Nanobody mutations against an ABM domain-containing protein

The target is an ABM domain-containing protein from Actinomycetes.

Target sequence: MPVMEVTRLRVASDKAAALGEARPAMLAAFSERPGFVRADLVRLSENEWLDLIVWESSADFAESRRRGADSPAVATFFAAIDAVIAGEEGQLWEA

Starting nanobody, numbered sequentially along the chain: DVQLVESGGGLVQPGGSLRLSCAASESLDGLPNMAWYRQGPGEQRELVAVILAFDYTYYADSVKGRFTISRDNAKNMVYLLMSNLRPEDTAVYYCNRYEDEPWGQGTQVTVSS

Modelled complex:
Amino acid sequence: MPVMEVTRLRVASDKAAALGEARPAMLAAFSERPGFVRADLVRLSENEWLDLIVWESSADFAESRRRGADSPAVATFFAAIDAVIAGEEGQLWEA
Amino acid sequence: DVQLVESGGGLVQPGGSLRLSCAASESLDGLPNMAWYRQGPGEQRELVAVILAFDYTYYADSVKGRFTISRDNAKNMVYLLMSNLRPEDTAVYYCNRYEDEPWGQGTQVTVSS
Repeated sequence: MPVMEVTRLRVASDKAAALGEARPAMLAAFSERPGFVRADLVRLSENEWLDLIVWESSADFAESRRRGADSPAVATFFAAIDAVIAGEEGQLWEA
Repeated sequence: DVQLVESGGGLVQPGGSLRLSCAASESLDGLPNMAWYRQGPGEQRELVAVILAFDYTYYADSVKGRFTISRDNAKNMVYLLMSNLRPEDTAVYYCNRYEDEPWGQGTQVTVSS
């Protein structure tokens, strides 16, 4: 049963370029994780972003969380983040 | 401006353990990315461990499985637990925000028989 990881992030405006530049390599690393489906990175305002990641199951999301920043590519992406405002898991409801 | 003070270094025999502490002058709630670096004699400073958002951790290959970074935001503390220490771990260890400056005085770790 697919789930969506929904994360609201604070990113300083001077780190926005670094966040965006690190994203492709971070996604390449995430795509090797079990159950990765897709992800979208959304800039909501100058300093707030939304990261939306779909996993095939809640267990796949939990495994991804357990792996954490297991490579330089993932660590570089997360290093651009100033704060995690909120994080949620939702069941994906596709029409 | 956050002040960071490292402590807990010392002389230890190979195979020993040591816990380094990093005291922050301000709350770490808004500083998700904290790191330990080290600089050995005649060497350039290198990243040892980082703790990121969600308490995700990342380690240099040379310390994986032996070192553990952690933090206690309620106490404004970051820790580095070092186990199975080797002579090549001898260095001045620094705590800082990941990829930031300036640096404090650090704390000396010496691994010697």

All structures and binding outcomes here are computed predictions, and none comes from an experiment.

Step 1. In the binder's CDR2, A53 grazes target F78 and V84, while Y58 rests on target S71, P72 and A75. What happens with A53F and Y58T?

Prediction: Binding is weaker than for the starting design, which stays. The variant has no reliable pose. A ring may crowd position 53, or threonine may be too short to cover the target helix at P72 and A75.

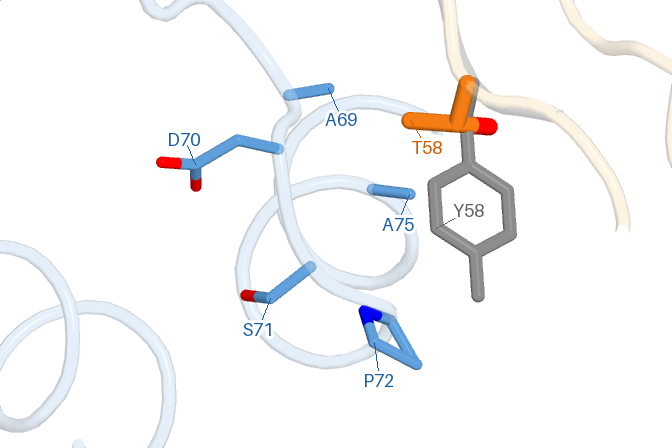
Y58T laid onto the earlier pose near target S71, P72 and A75, with the old side chain gray, the new one orange and target residues blue. Dashes in these pictures mark polar contacts in a single prediction; the text counts only contacts that most of the models share.

Step 2. Binder L31, in CDR1, has no lasting target contact, and T57, in CDR2, only brushes target A69. What do L31S and T57P do?

Prediction: The modelled interaction gets stronger, and both mutations are carried forward. Neither residue gains a contact, and binder N33 stops packing on target A79, so contacts do not explain the gain. Proline might steady CDR2 by restricting its backbone.

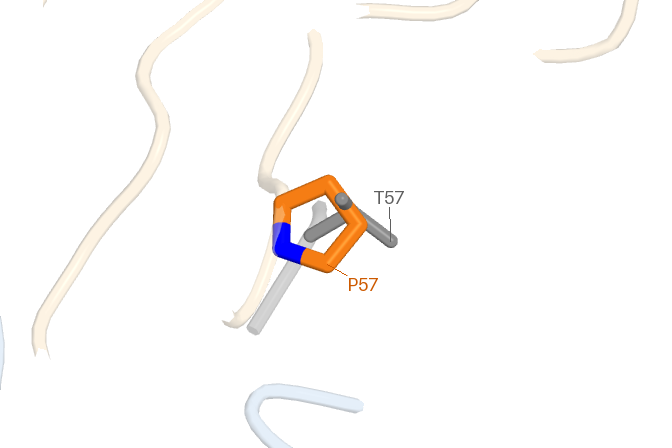
T57P, with no target residue close enough to be drawn.

Step 3. Binder F54 lies against target T7, R65, F78 and V84, and Y98, in CDR3, against target A79. How do F54I and Y98E fare?

Prediction: Binding is much weaker, with no dependable pose, and the pair is dropped. Isoleucine may not span a site between strand and helix residues, and glutamate brings charge to a nonpolar contact. Either could be responsible.

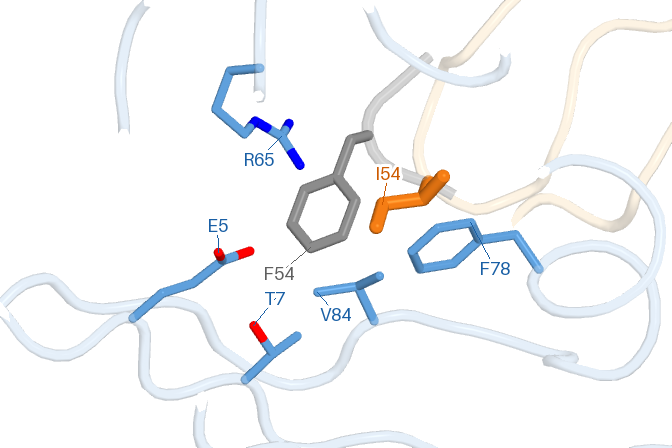
F54I with target E5, T7, R65, F78 and V84.

Step 4. What if Y98F alone removes the hydroxyl from the binder ring that meets target A79?

Prediction: This is expected to weaken binding, so tyrosine stays. F98 still packs on A79, leaving the loss unexplained by contacts. The hydroxyl may help by keeping the ring's edge compatible with water.

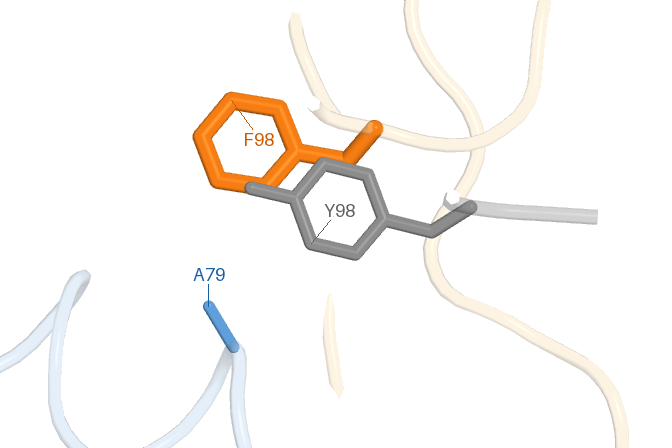
Y98F beside target A79.

Step 5. Next to binder F54, with its contacts to target T7, R65, F78 and V84, Y56 covers target R65, G68, A69 and F78. What follows from F54L and Y56F?

Prediction: Binding is reduced, and neither mutation is kept. F56 retains the tyrosine's packing, and binder S31 gains a backbone hydrogen bond with target V84, but L54 reaches only R65. The lost packing at 54 is the likelier cause, though the missing hydroxyl at 56 could contribute.

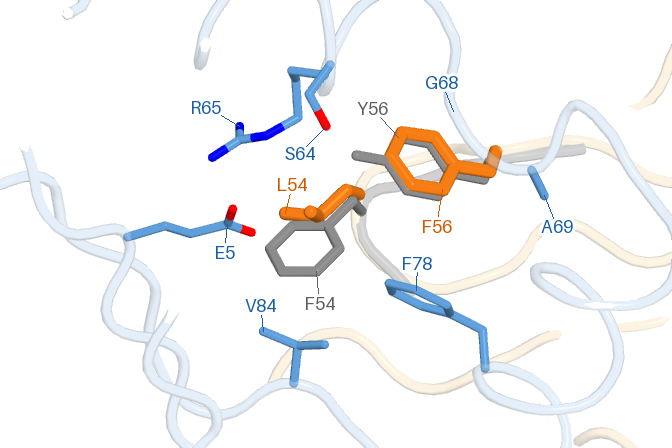
F54L and Y56F among target R65, G68, A69, F78 and V84.

Step 6. Binder P57 lightly touches target A69, and Y58 sits on target P72 and A75. What is the effect of P57N and Y58G?

Prediction: The pair is expected to be very damaging and is discarded. No trustworthy pose emerges. Glycine leaves no side chain to cover the helix, and both mutations probably make CDR2 more flexible.

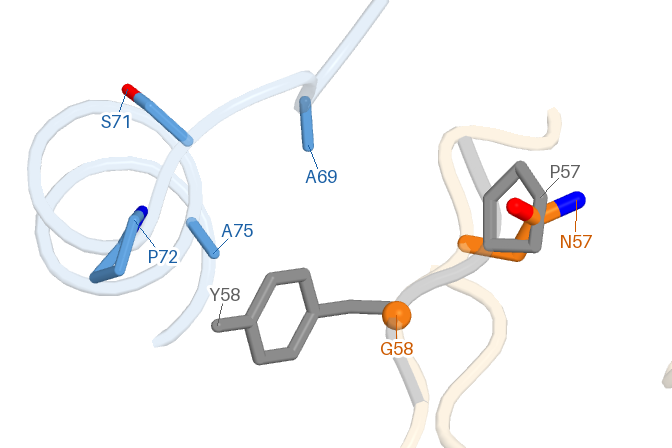
P57N and Y58G laid onto the earlier pose near target A69, S71, P72 and A75.

Step 7. Binder Y56 packs against target R65, G68, A69 and F78, and Y58 against target P72 and A75. How does the design respond to Y56E and Y58R?

Prediction: The modelled interaction gets far weaker, so both tyrosines remain. Glutamate could in principle pair with target R65, but no reliable pose supports that. Flexible charged chains probably cover this largely nonpolar surface less well than flat rings.

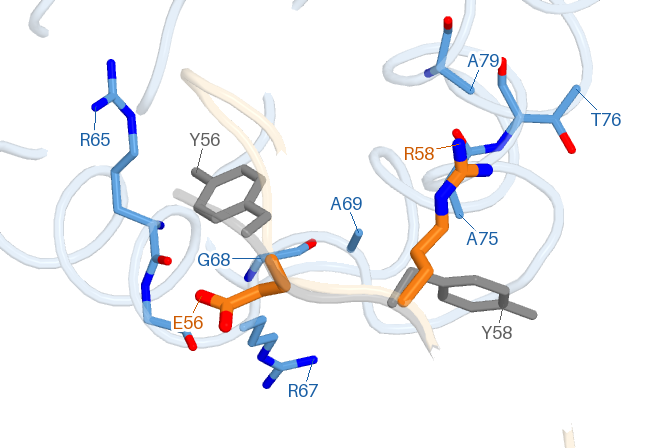
Y56E and Y58R laid onto the earlier pose near target R65, G68, A69 and A75.

Step 8. What about P57I and Y58F, where the binder's proline skims target A69 and its tyrosine meets target P72 and A75?

Prediction: Binding is weaker, and the best design so far stands. I57 has no stable contact, and F58 packs on A69 and A75 but misses P72. Binder L52 loses target A75, while S31 gains a backbone hydrogen bond with target V84. Losing proline may let CDR2 shift, so phenylalanine itself need not be at fault.

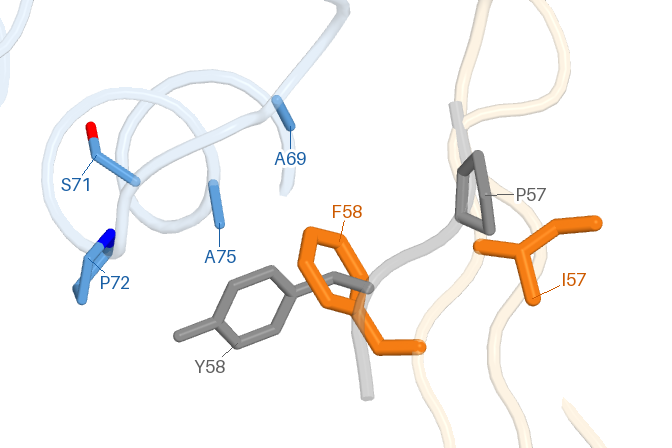
P57I and Y58F with target A69, S71, P72 and A75.

Step 9. Binder L52, in CDR2, faces A75, F78 and A79 on a target helix, and P57 is just within reach of target A69. Where do L52Y and P57L lead?

Prediction: Binding is greatly reduced, the pose is uncertain, and both are set aside. Tyrosine may be too bulky so close to the helix, though the loss of proline could also matter.

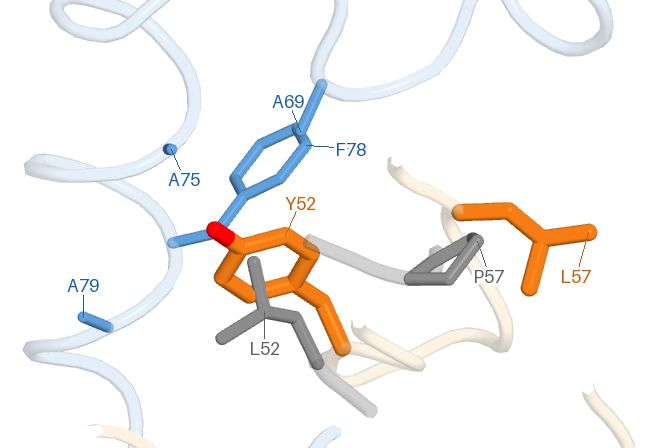
L52Y and P57L near target A69, A75, F78 and A79.

Step 10. With binder Y56 lying across target R65, G68, A69 and F78, and P57 grazing A69, what comes of Y56I and P57R?

Prediction: These mutations are expected to weaken binding sharply and are not adopted. The model finds no convincing pose. Branched isoleucine may not lie against the target's G68–A69 loop as a ring can, and arginine again removes the proline's constraint.

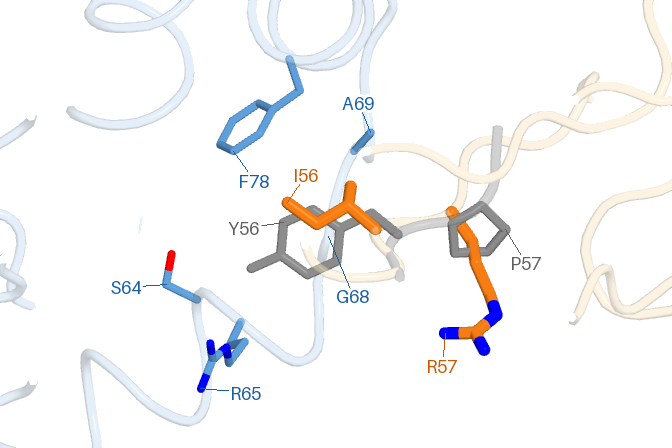
Y56I and P57R near target R65, G68, A69 and F78.

Step 11. In CDR1, binder G30 shares a backbone hydrogen bond with target V84, while Y56 contacts target R65, G68, A69 and F78. What do G30F and Y56Q bring?

Prediction: The modelled interaction gets weaker, and the pair is left behind. F30 packs on target A83 and I85 but lacks the backbone bond. Q56 keeps G68 and F78 and hydrogen-bonds to the A69 backbone, yet both it and binder F54 lose R65. The new contacts apparently do not repay those lost.

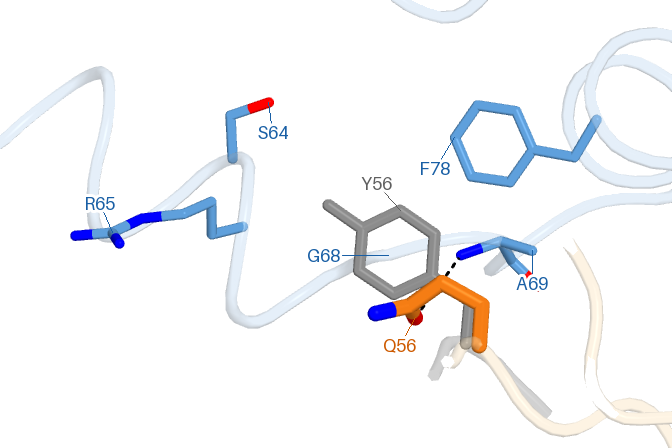
Y56Q with target R65, G68, A69 and F78.

Step 12. Also in CDR1, binder P32 brushes target D82, and N33 hydrogen-bonds to the backbone of target I81. How do P32W and N33L turn out?

Prediction: Binding is far weaker, with no settled pose, so neither is retained. Two larger side chains may crowd CDR1 against the target. Leucine also cannot make asparagine's hydrogen bond, but this pair cannot show whether that matters.

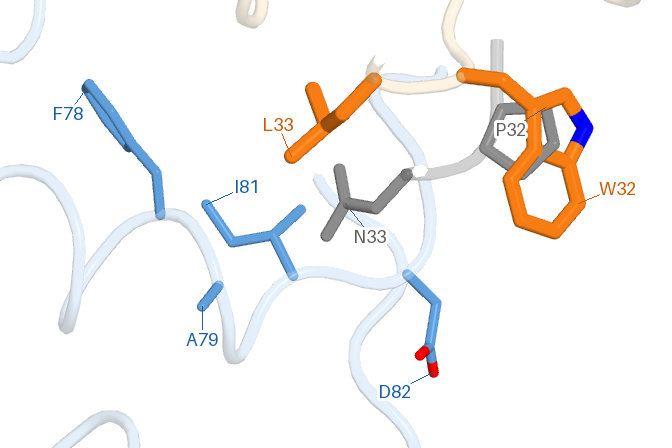
P32W and N33L near target F78, A79, I81 and D82.

Step 13. Binder L52 packs on target A75, F78 and A79. What does L52V do by itself?

Prediction: The mutation is expected to strengthen binding and joins the best design so far. V52 gives up A75 but keeps F78 and A79, while binder P32 now packs on target D82 and N33 on A79. A shorter nonpolar side chain plausibly lets CDR1 settle closer.

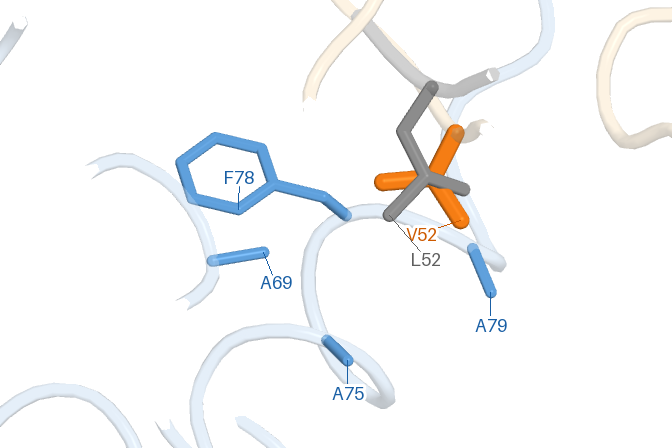
L52V with target A69, A75, F78 and A79.

Step 14. Binder N33 now packs on target A79 and hydrogen-bonds to its backbone, and Y58 lies on target S71, P72 and A75. What results from N33P and Y58F?

Prediction: Binding is improved, and both are carried forward. P33 keeps the A79 packing without the hydrogen bond, and F58 keeps the tyrosine's contacts. Binder P32 loses its packing on target D82, but S31 forms a backbone hydrogen bond with D82, and binder D29 gains a salt bridge and a backbone hydrogen bond with target R10. Proline may shape CDR1 to fit the target's strands, although neither mutation is tested alone.

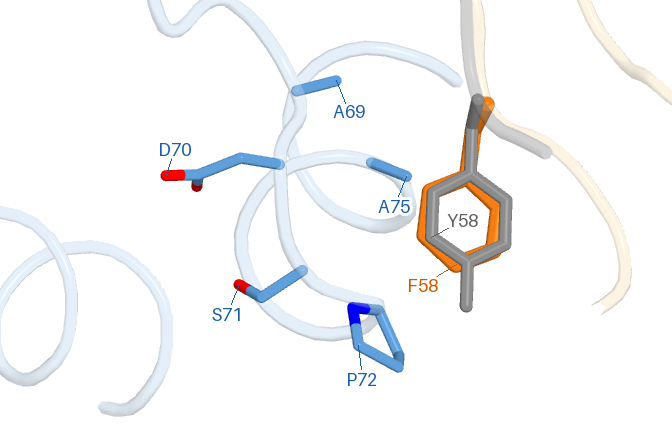
Y58F with target A69, S71, P72 and A75.

Step 15. Binder G30 now lies lightly against target R10, D82 and A83, and Y56 packs on target G68, A69 and F78. What happens with G30E and Y56H?

Prediction: The modelled interaction gets much weaker, no clear pose remains, and both are dropped. Glutamate may be repelled by D82 or disturb a turn that needs glycine. Histidine offers a smaller, more polar ring than tyrosine.

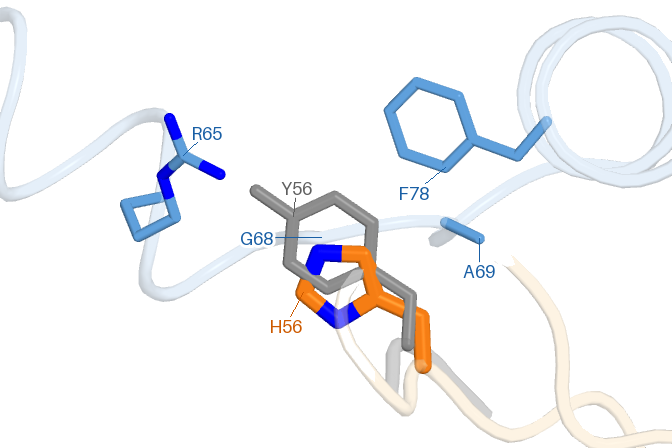
Y56H near target R65, G68, A69 and F78.

Step 16. Binder Y56 rests on target G68, A69 and F78, and Y98 on target A79. What is the effect of Y56D and Y98H?

Prediction: The pair is expected to be highly damaging and is not kept. The pose is again unreliable. Both mutations put smaller, more polar groups against nonpolar surface, which probably costs packing.

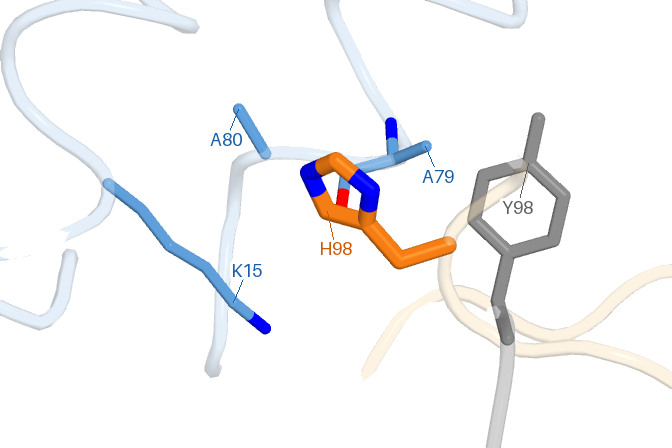
Y98H near target K15, A79 and A80.

The best design overall comes from step 14 and carries L31S, N33P, L52V, T57P and Y58F. Its predicted binding is much stronger than the starting design's, and its interface is modelled with confidence.

Final sequence: DVQLVESGGGLVQPGGSLRLSCAASESLDGSPPMAWYRQGPGEQRELVAVIVAFDYPFYADSVKGRFTISRDNAKNMVYLLMSNLRPEDTAVYYCNRYEDEPWGQGTQVTVSS

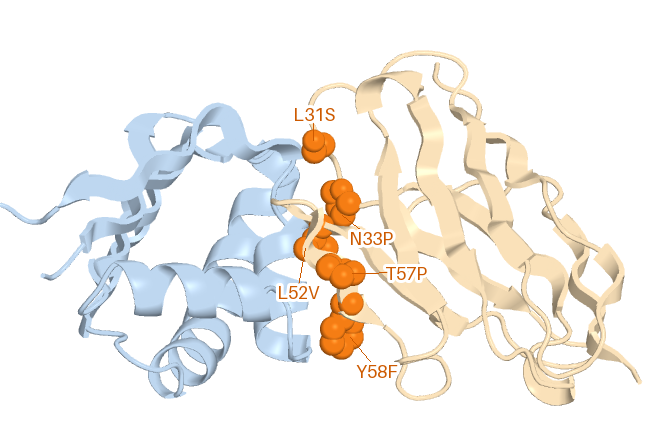
The final complex, with the target pale blue, the binder pale orange and side chains that differ from the start as orange spheres.

What does this target want from a binder? The predictions favor close nonpolar packing around target F78 and A79, from small residues at binder positions 52 and 53 and aromatic rings nearby. Valine beats leucine at 52, and A53 fits against target F78 and I81. Binder F54 spans target T7, R65, F78 and V84, Y56 covers G68, A69 and F78, and F58 covers S71, P72 and A75. At 98, against target A79, tyrosine is preferred to phenylalanine.

At the edge of this patch, the predictions favor polar bonds from CDR1: acidic D29 to target R10, and the S31 backbone to target D82. Prolines at binder 33 and 57 accompany predicted gains, perhaps by holding the loops in shape.

The predictions argue against replacing the rings at binder 54, 56, 58 and 98 with small, aliphatic or polar side chains, adding bulk at 30, 32, 52 or 53, and giving up P57. Most of these warnings come from paired mutations, so they are less certain for any single position.